The target is a DUF2175 domain-containing protein from Fervidicoccus. Its binding site combines an exposed strand edge, a largely hydrophobic helical face and a short polar loop.

Target sequence: MVIKHKCIVCGRIFYDGQGYIISRGGMQLEFHSSKCLTKFFTRVFYDSSDISCLNETIKKLLKEYEELNEKRQKNIE

Starting 75-residue minibinder: GPFFYAKQVSKKQAEMYARLPNGGYFVMIITKNKDGTYILSTRPLSASEFLNLSKTFDSDEEARDRAFDEAIRNL

Structure prediction before any mutation:
């Protein structure tokens, strides 16, 4: 069985042994490339007012990218 | 960007140093597990730690961004 992953930032599908699977607390963050990873965390740190807000900001951006990628998929259809 | 220095500190660990909008400093630590997945942790930096680290920071924002990407890619 091959496990599929979807990049948070661009929605690109990738598989185990490719890309980056990152855990933080109870969250799992998936990126197909280092560039998507750095883009995501750069936004996290611009948007966080202090270190105690980092997890909240991560969750907010996860939702934002999910909605953006859903809109992209609808435009293709 | 918010990262002002990044380095690979071992074969399995990278550290990225950053500033938050409120003026605080911290390090983001990415550690590679044996199974090829990663763990992300963070801790604040003291003023004395920042002062020592600031002696090595690249002033060019693009160079700092490339160092971040390179530190991740080399794990």
């Amino acid at each position: 069985m091959v496990i599929k992953h979807k990049c948070i930032v661009c929605g690109r599908i990738f598989y185990d042994g490719q890309g980056y699977i990152i855990s933080r607390g109870g969250m799992q963050l998936e990126f197909h490339s280092s560039k998507c990873l750095t883009k995501f965390f750069t936004r996290v740190f611009y948007d966080s007012s202090d270190i105690s807000c980092l997890n909240e900001t991560i969750k907010k951006l996860l939702k934002e990218y999910e909605e953006l990628n859903e809109k992209r998929q609808k435009n293709i259809e | 960007g918010p990262f002002f220095y990044a380095k690979q500190v071992s074969k399995k660990q990278a550290e990225m140093y950053a500033r938050l909008p409120n003026g605080g400093y911290f390090v983001m630590i990415i550690t590679k597990n044996k199974d090829g997945t990663y763990i992300l942790s963070t801790r604040p930096l003291s003023a004395s730690e920042f002062l020592n680290l600031s002696k090595t920071f690249d002033s060019d924002e693009e160079a700092r961004d490339r160092a971040f990407d390179e530190a991740i890619r080399n794990l």

The binder's fourth strand pairs with the target backbone at I21 and S23. Its second helix rests against target Y20, S34, L37, T38 and F41, while its sheet covers target F45 and I51. All structures and binding effects here are computed estimates that experiments would have to confirm.

## Trial 1: Y38E+D69S+R73M

Binder Y38, on the pairing strand, lies against target Y20 and I22, while D69 and R73, on the second helix, meet target S34. Introducing Y38E+D69S+R73M decreases predicted affinity. E38 keeps the strand pairing and S69 the hydrogen bond to S34, but M73 makes only faint contact. Placing a charge beside hydrophobic side chains may be the cost, though no mutation is isolated.

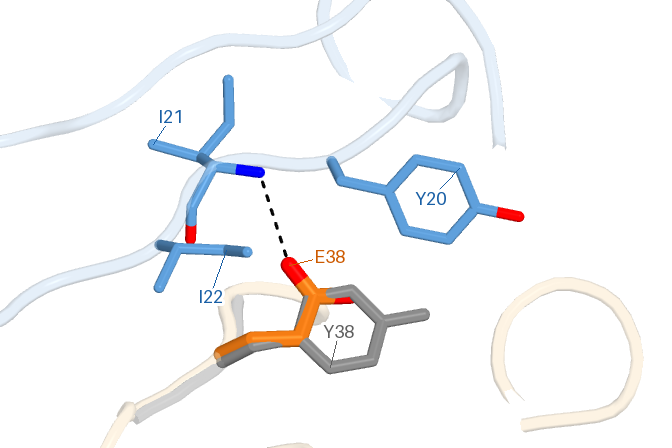
Y38E beside target Y20, I21 and I22, with the old side chain gray, the new one orange and target residues blue. Throughout, dashed lines are the polar contacts of just the one model drawn; the text goes by what most predictions agree on, which may be fewer bonds.

## Trial 2: Y38Q

Y38Q alone replaces the ring next to target Y20 and I22 with a neutral amide. Predicted binding goes down sharply. Q38 adds a hydrogen bond to the backbone of target I21, but the binder helix loses contacts with target L37 and S34. The extra bond apparently cannot replace the ring's broad packing surface.

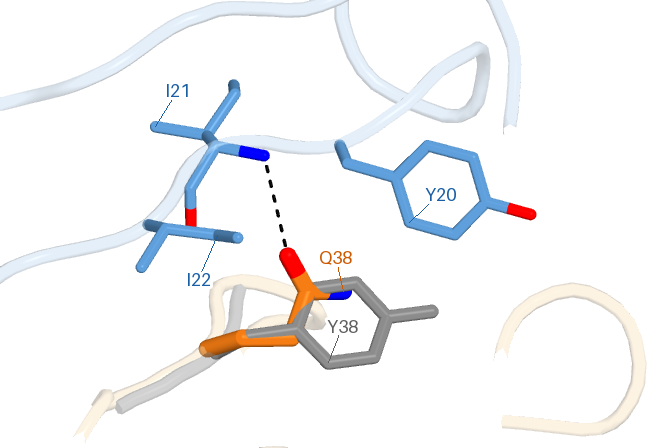
Y38Q beside target Y20, I21 and I22.

## Trial 3: Y38W

Y38W offers target Y20 and I22 a larger ring in place of tyrosine. Judged against the running best, the modelled effect is a large reduction in binding. W38 also reaches target I21, but binder I72 and R73 lose target S34, suggesting that the bulk disturbs the neighboring helix.

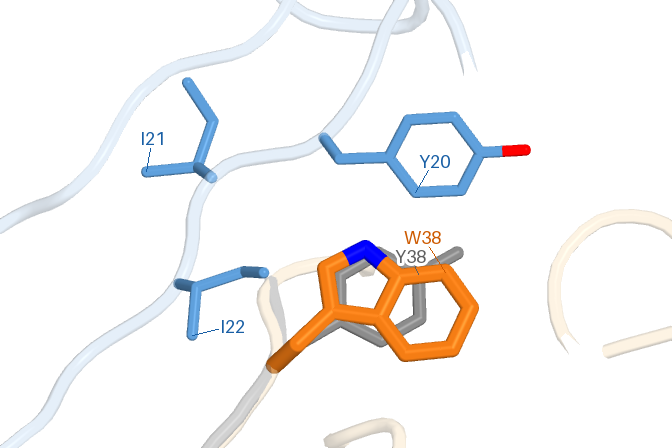
Y38W beside target Y20, I21 and I22.

## Trial 4: L20F+T42V+D69N

Binder L20, on the second strand, touches target F45 and D50, while T42 and D69 hydrogen-bond to target R24 and S34, respectively. Introducing L20F+T42V+D69N lowers computed affinity. F20 leaves F45 for target residues 48–51 and L54, V42 cannot bond to R24, and N69 retains S34. Either lost interaction could contribute.

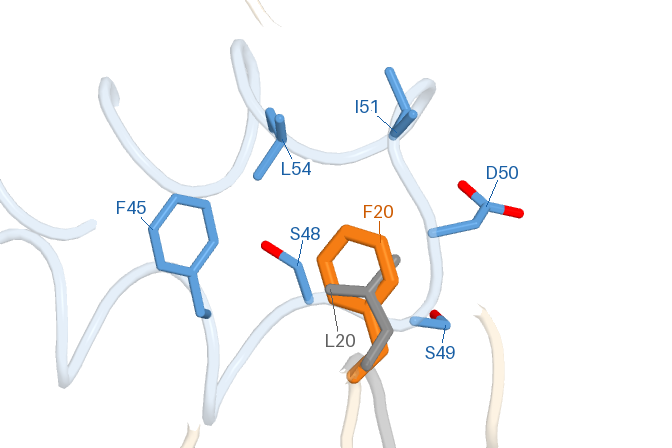
L20F among target F45, S48, S49, D50, I51 and L54.

## Trial 5: F26A+D69S+R73V

These mutations shrink binder F26, which covers target F45 and I51 from the third strand, and two helix residues facing target S34. Predicted binding stays about level. A26 still touches I51, S69 and V73 only graze the target, and binder P21 gains target S49. The old side chains seem dispensable, although opposing effects could cancel.

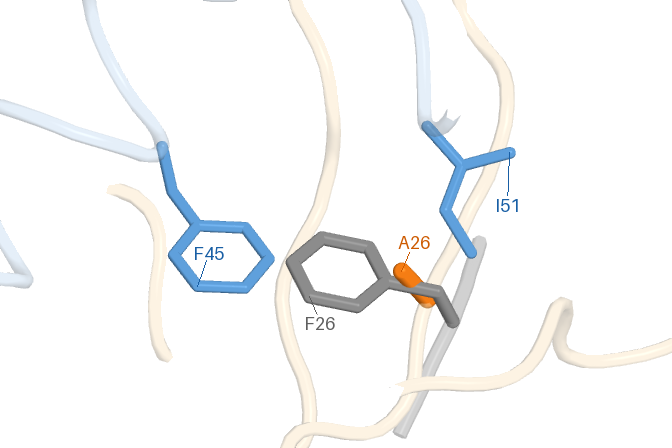
F26A beside target F45 and I51.

## Trial 6: N22T+F26Y+R43P

Binder loop residue N22 meets target S49 and D50, F26 covers target F45 and I51, and R43 brushes I51. The computed effect of N22T+F26Y+R43P is a reduction in binding. T22 keeps a hydrogen bond to S49 but loses packing, Y26 adds target L54, and P43 makes no lasting contact. Proline lacks a backbone NH and may distort the fourth strand, but its share is unknown.

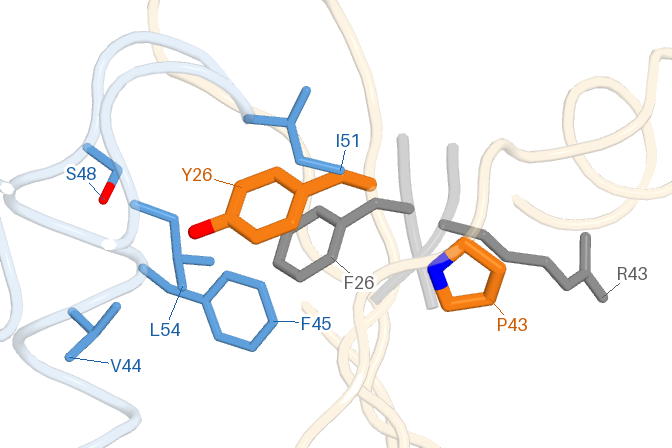
F26Y+R43P near target F45, I51 and L54.

## Trial 7: L20V+T42Q+R43Y

Binder L20 contacts target F45 and D50, T42 meets target R24 and L54, and R43 skims target I51. Introducing L20V+T42Q+R43Y leaves predicted affinity essentially unchanged. V20 trades F45 for target S49, Q42 preserves the R24 hydrogen bond, and Y43 has no stable partner. Binder F4 picks up F45, perhaps compensating.

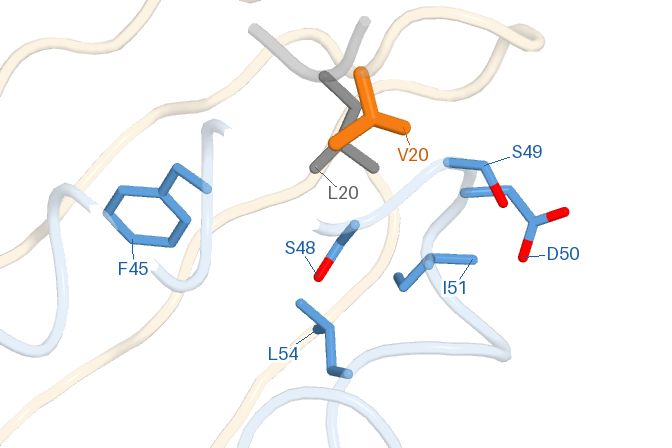
L20V near target F45, S49 and D50.

## Trial 8: A18V

Binder A18, on the second strand, has no consistent target contact. With A18V, predicted binding goes up. V18 reaches target F45, as does binder F4, and binder D69 gains a salt bridge to target K35, although T42 loses its bond to target R24. Valine suits strands and probably fills space beside the aromatic ring. This design becomes the running best.

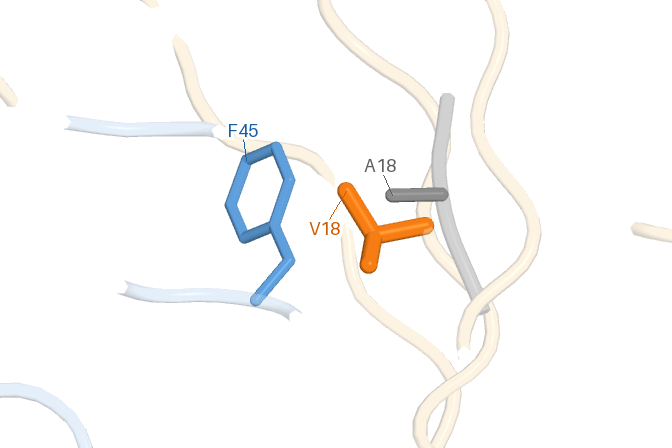
A18V beside target F45.

## Trial 9: I72M

Binder I72, on the second helix, nestles among target Y20, S34 and L37. Against the new running best, the modelled effect of I72M is weaker binding. M72 keeps Y20 and L37 and adds a backbone hydrogen bond to Y20, but loses S34. Flexible methionine may fill this recess less well than branched isoleucine.

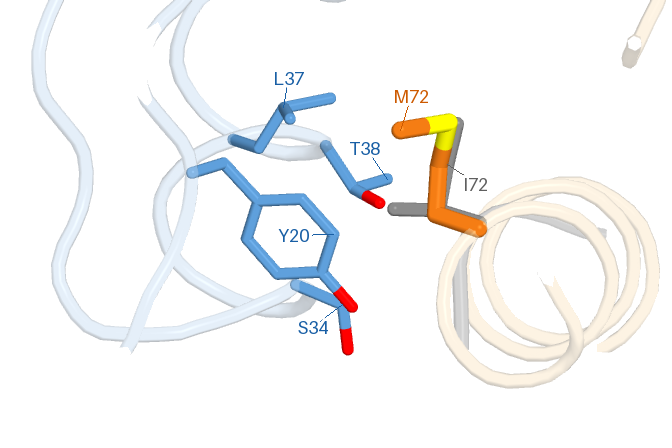
I72M among target Y20, S34, L37 and T38.

## Trial 10: I30V

Binder I30, on the third strand, only just reaches target L37. Introducing I30V decreases expected affinity. One carbon smaller, V30 loses that contact, and binder I72 loses target S34. I30 may help support the helix at the interface.

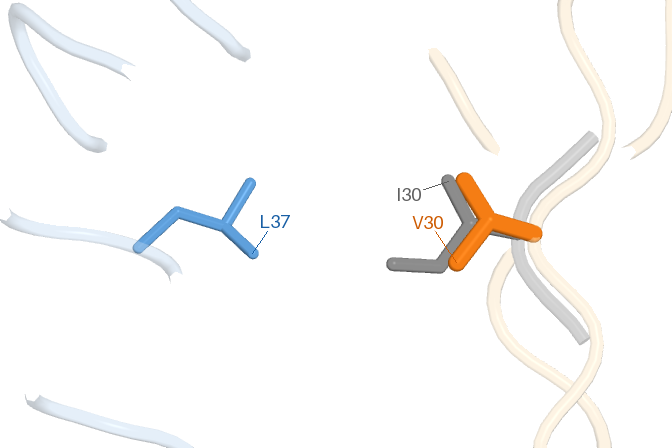
I30V near target L37.

## Trial 11: M16I+P21R+L40E

Binder M16 touches target F45, P21 skirts the target loop, and L40, on the pairing strand, lies against target R24 and F41. With M16I+P21R+L40E, predicted binding rises. I16 keeps F45 and R21 remains peripheral. E40 gives up F41 but forms a salt bridge with R24, to which binder T42 bonds again. Charge pairing is a plausible reason, though untested alone. All three mutations join A18V in the running best.

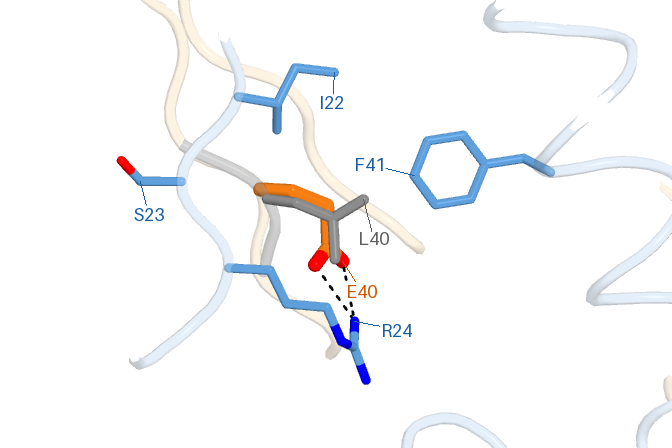
L40E beside target I22, S23, R24 and F41.

## Trial 12: F68S

Binder F68, on the second helix, presses against target T38 and F41. The computed effect of F68S is a large loss of binding. S68 holds no target contact, and contacts near the binder's N-terminus rearrange. Small, polar serine probably leaves a hydrophobic gap.

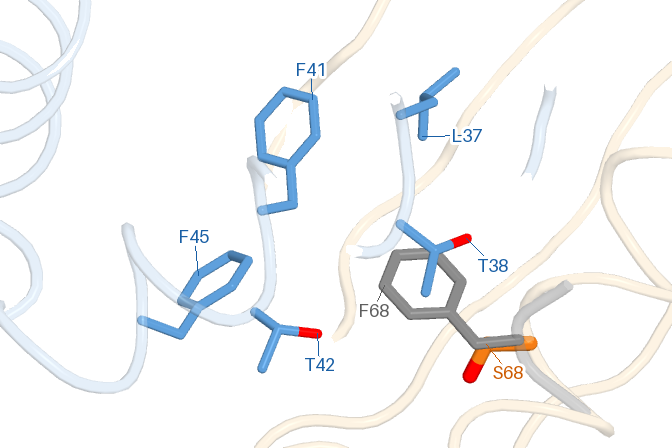
F68S facing target L37, T38, F41, T42 and F45.

## Trial 13: Y38F+I39T+E49Q

Binder Y38 rests on target Y20 and I22, I39 grazes target I22 and S23, and E49, on the first helix, has no regular target partner. Introducing Y38F+I39T+E49Q leaves modelled affinity about the same. F38 preserves packing and strand pairing, T39 brushes S23, and Q49 stays out of contact. The tyrosine hydroxyl appears to add little.

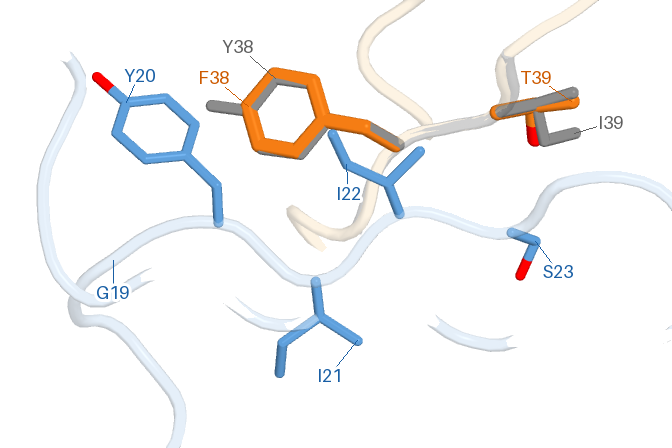
Y38F+I39T along target G19 to S23.

## Trial 14: F68Q

F68Q replaces the ring against target T38 and F41 with a polar side chain longer than serine. Predicted binding falls steeply. Q68 merely skims T38, suggesting that added length cannot substitute for nonpolar surface.

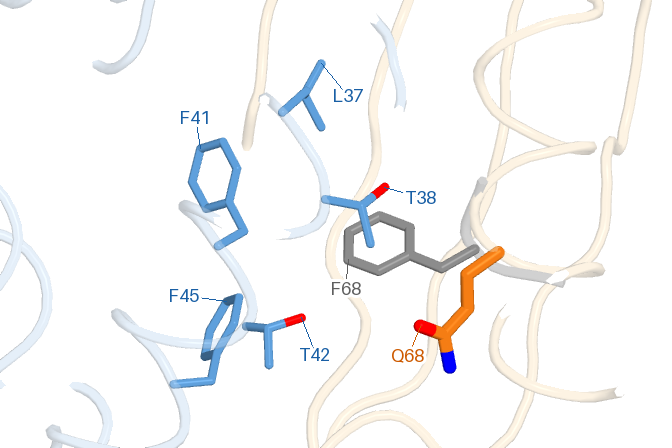
F68Q facing target L37, T38, F41, T42 and F45.

## Trial 15: M28V+T37W+Y38W

Binder M28 covers target F41 and F45, T37 touches target I21, and Y38 meets target Y20 and I22. The predicted effect of M28V+T37W+Y38W is a large reduction in binding. The variant cannot be placed reliably on the target, so its contacts offer no explanation. Y38W was damaging alone and may be so again.

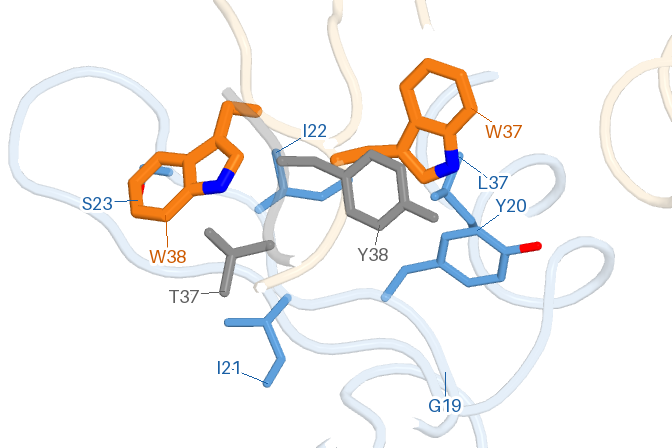
T37W+Y38W laid onto the running best's pose, near target Y20, I21 and I22.

## Trial 16: Y38F

Binder Y38, against target Y20 and I22, now loses only its hydroxyl. Introducing Y38F leaves predicted affinity about unchanged. F38 retains both contacts and the backbone pairing, supporting the inference that the six-membered ring is what matters.

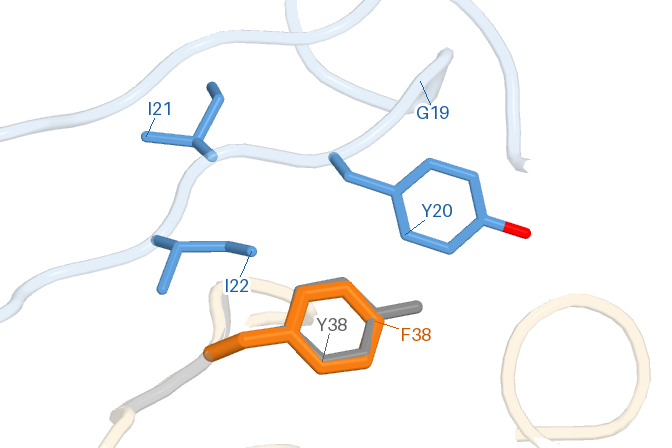
Y38F beside target G19, Y20, I21 and I22.

## Trial 17: F4N+Y38T+F68L

Three binder rings change: F4 over target T42 and F45, Y38 over target Y20 and I22, and F68 over target T38 and F41. Computed binding drops sharply. N4 keeps only F45, T38 of the binder loses Y20, and L68 loses F41. Backbone pairing with target S23 also disappears, so the strand may be fraying, but no single mutation can be blamed.

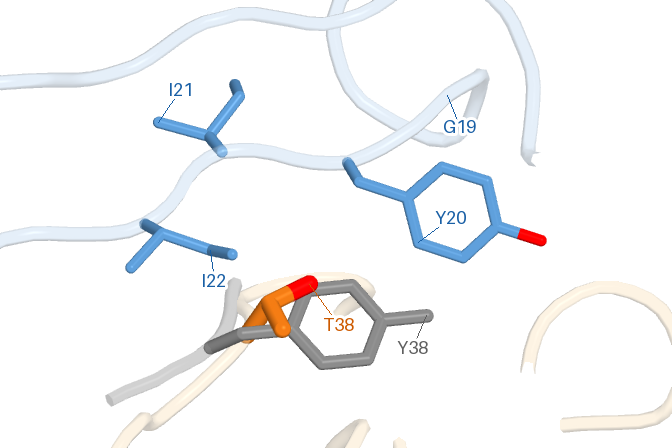
Y38T beside target G19, Y20, I21 and I22.

## Trial 18: R73F

Binder R73 sits near target K35, another positive charge. The modelled effect of R73F on binding is neutral. F73 removes that pairing of like charges and lightly touches target Y20 and S34. Any repulsion was probably mild, perhaps screened by water.

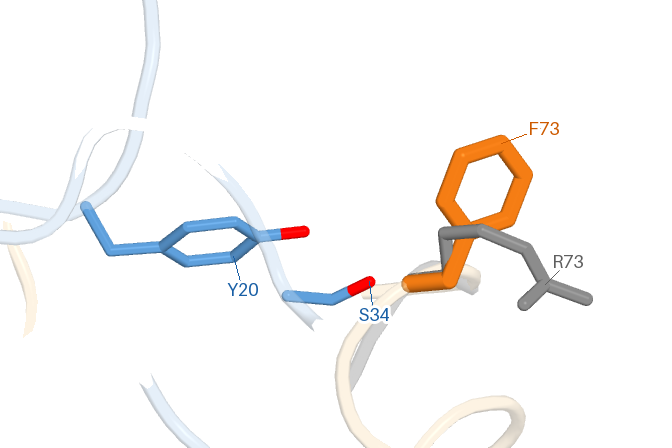
R73F near target Y20 and S34.

## Trial 19: F68L

F68L alone replaces the binder ring that meets target T38 and F41. Introducing it leaves expected affinity roughly unchanged. L68 keeps T38 but not F41, while binder R21 and D65 gain hydrogen bonds to target S49 and T42, respectively. Compared with serine and glutamine, leucine suggests that hydrophobic bulk matters more here than aromaticity.

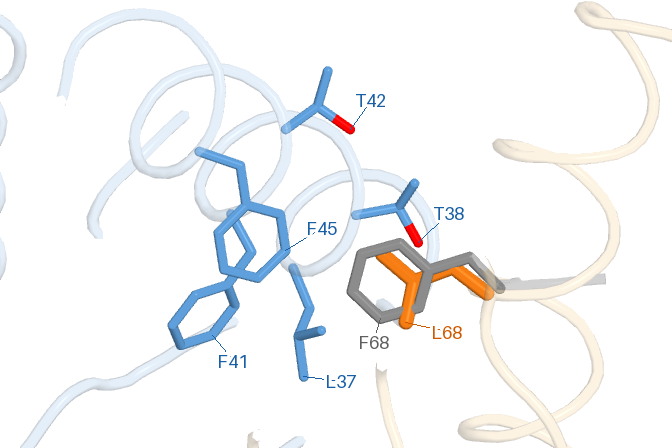
F68L facing target L37, T38, F41, T42 and F45.

## The final design and what the target favors

The best design carries M16I+A18V+P21R+L40E. It is predicted to bind far better than the start, with a confidently modelled interface.

Final sequence: GPFFYAKQVSKKQAEIYVRLRNGGYFVMIITKNKDGTYIESTRPLSASEFLNLSKTFDSDEEARDRAFDEAIRNL

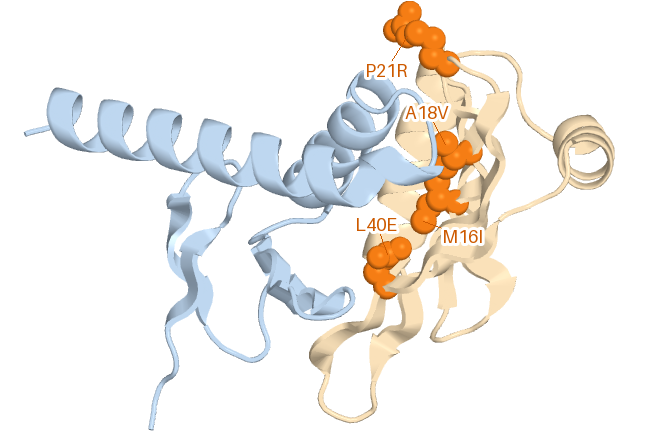
The final complex, with the target pale blue, the binder pale orange and the mutated side chains as orange spheres.

The predictions favor a binder strand paired with target I21 and S23, carrying tyrosine or phenylalanine at position 38 against target Y20 and I22. On the helix, they favor phenylalanine or leucine at binder 68 and isoleucine over methionine at 72, with isoleucine also preferred to valine at sheet position 30.

Around target F45, they favor hydrophobic cover, especially valine at binder 18, the only gain traced to one mutation. Glutamate at binder 40 and a hydrogen-bonding residue at 42 complement target R24, though that evidence comes from combined mutations. Binder 73 appears tolerant, as does 26 in one combination.

The predictions argue against polar side chains at binder 68, against tryptophan or nonaromatic polar residues at 38 and, more tentatively, against proline in the pairing strand.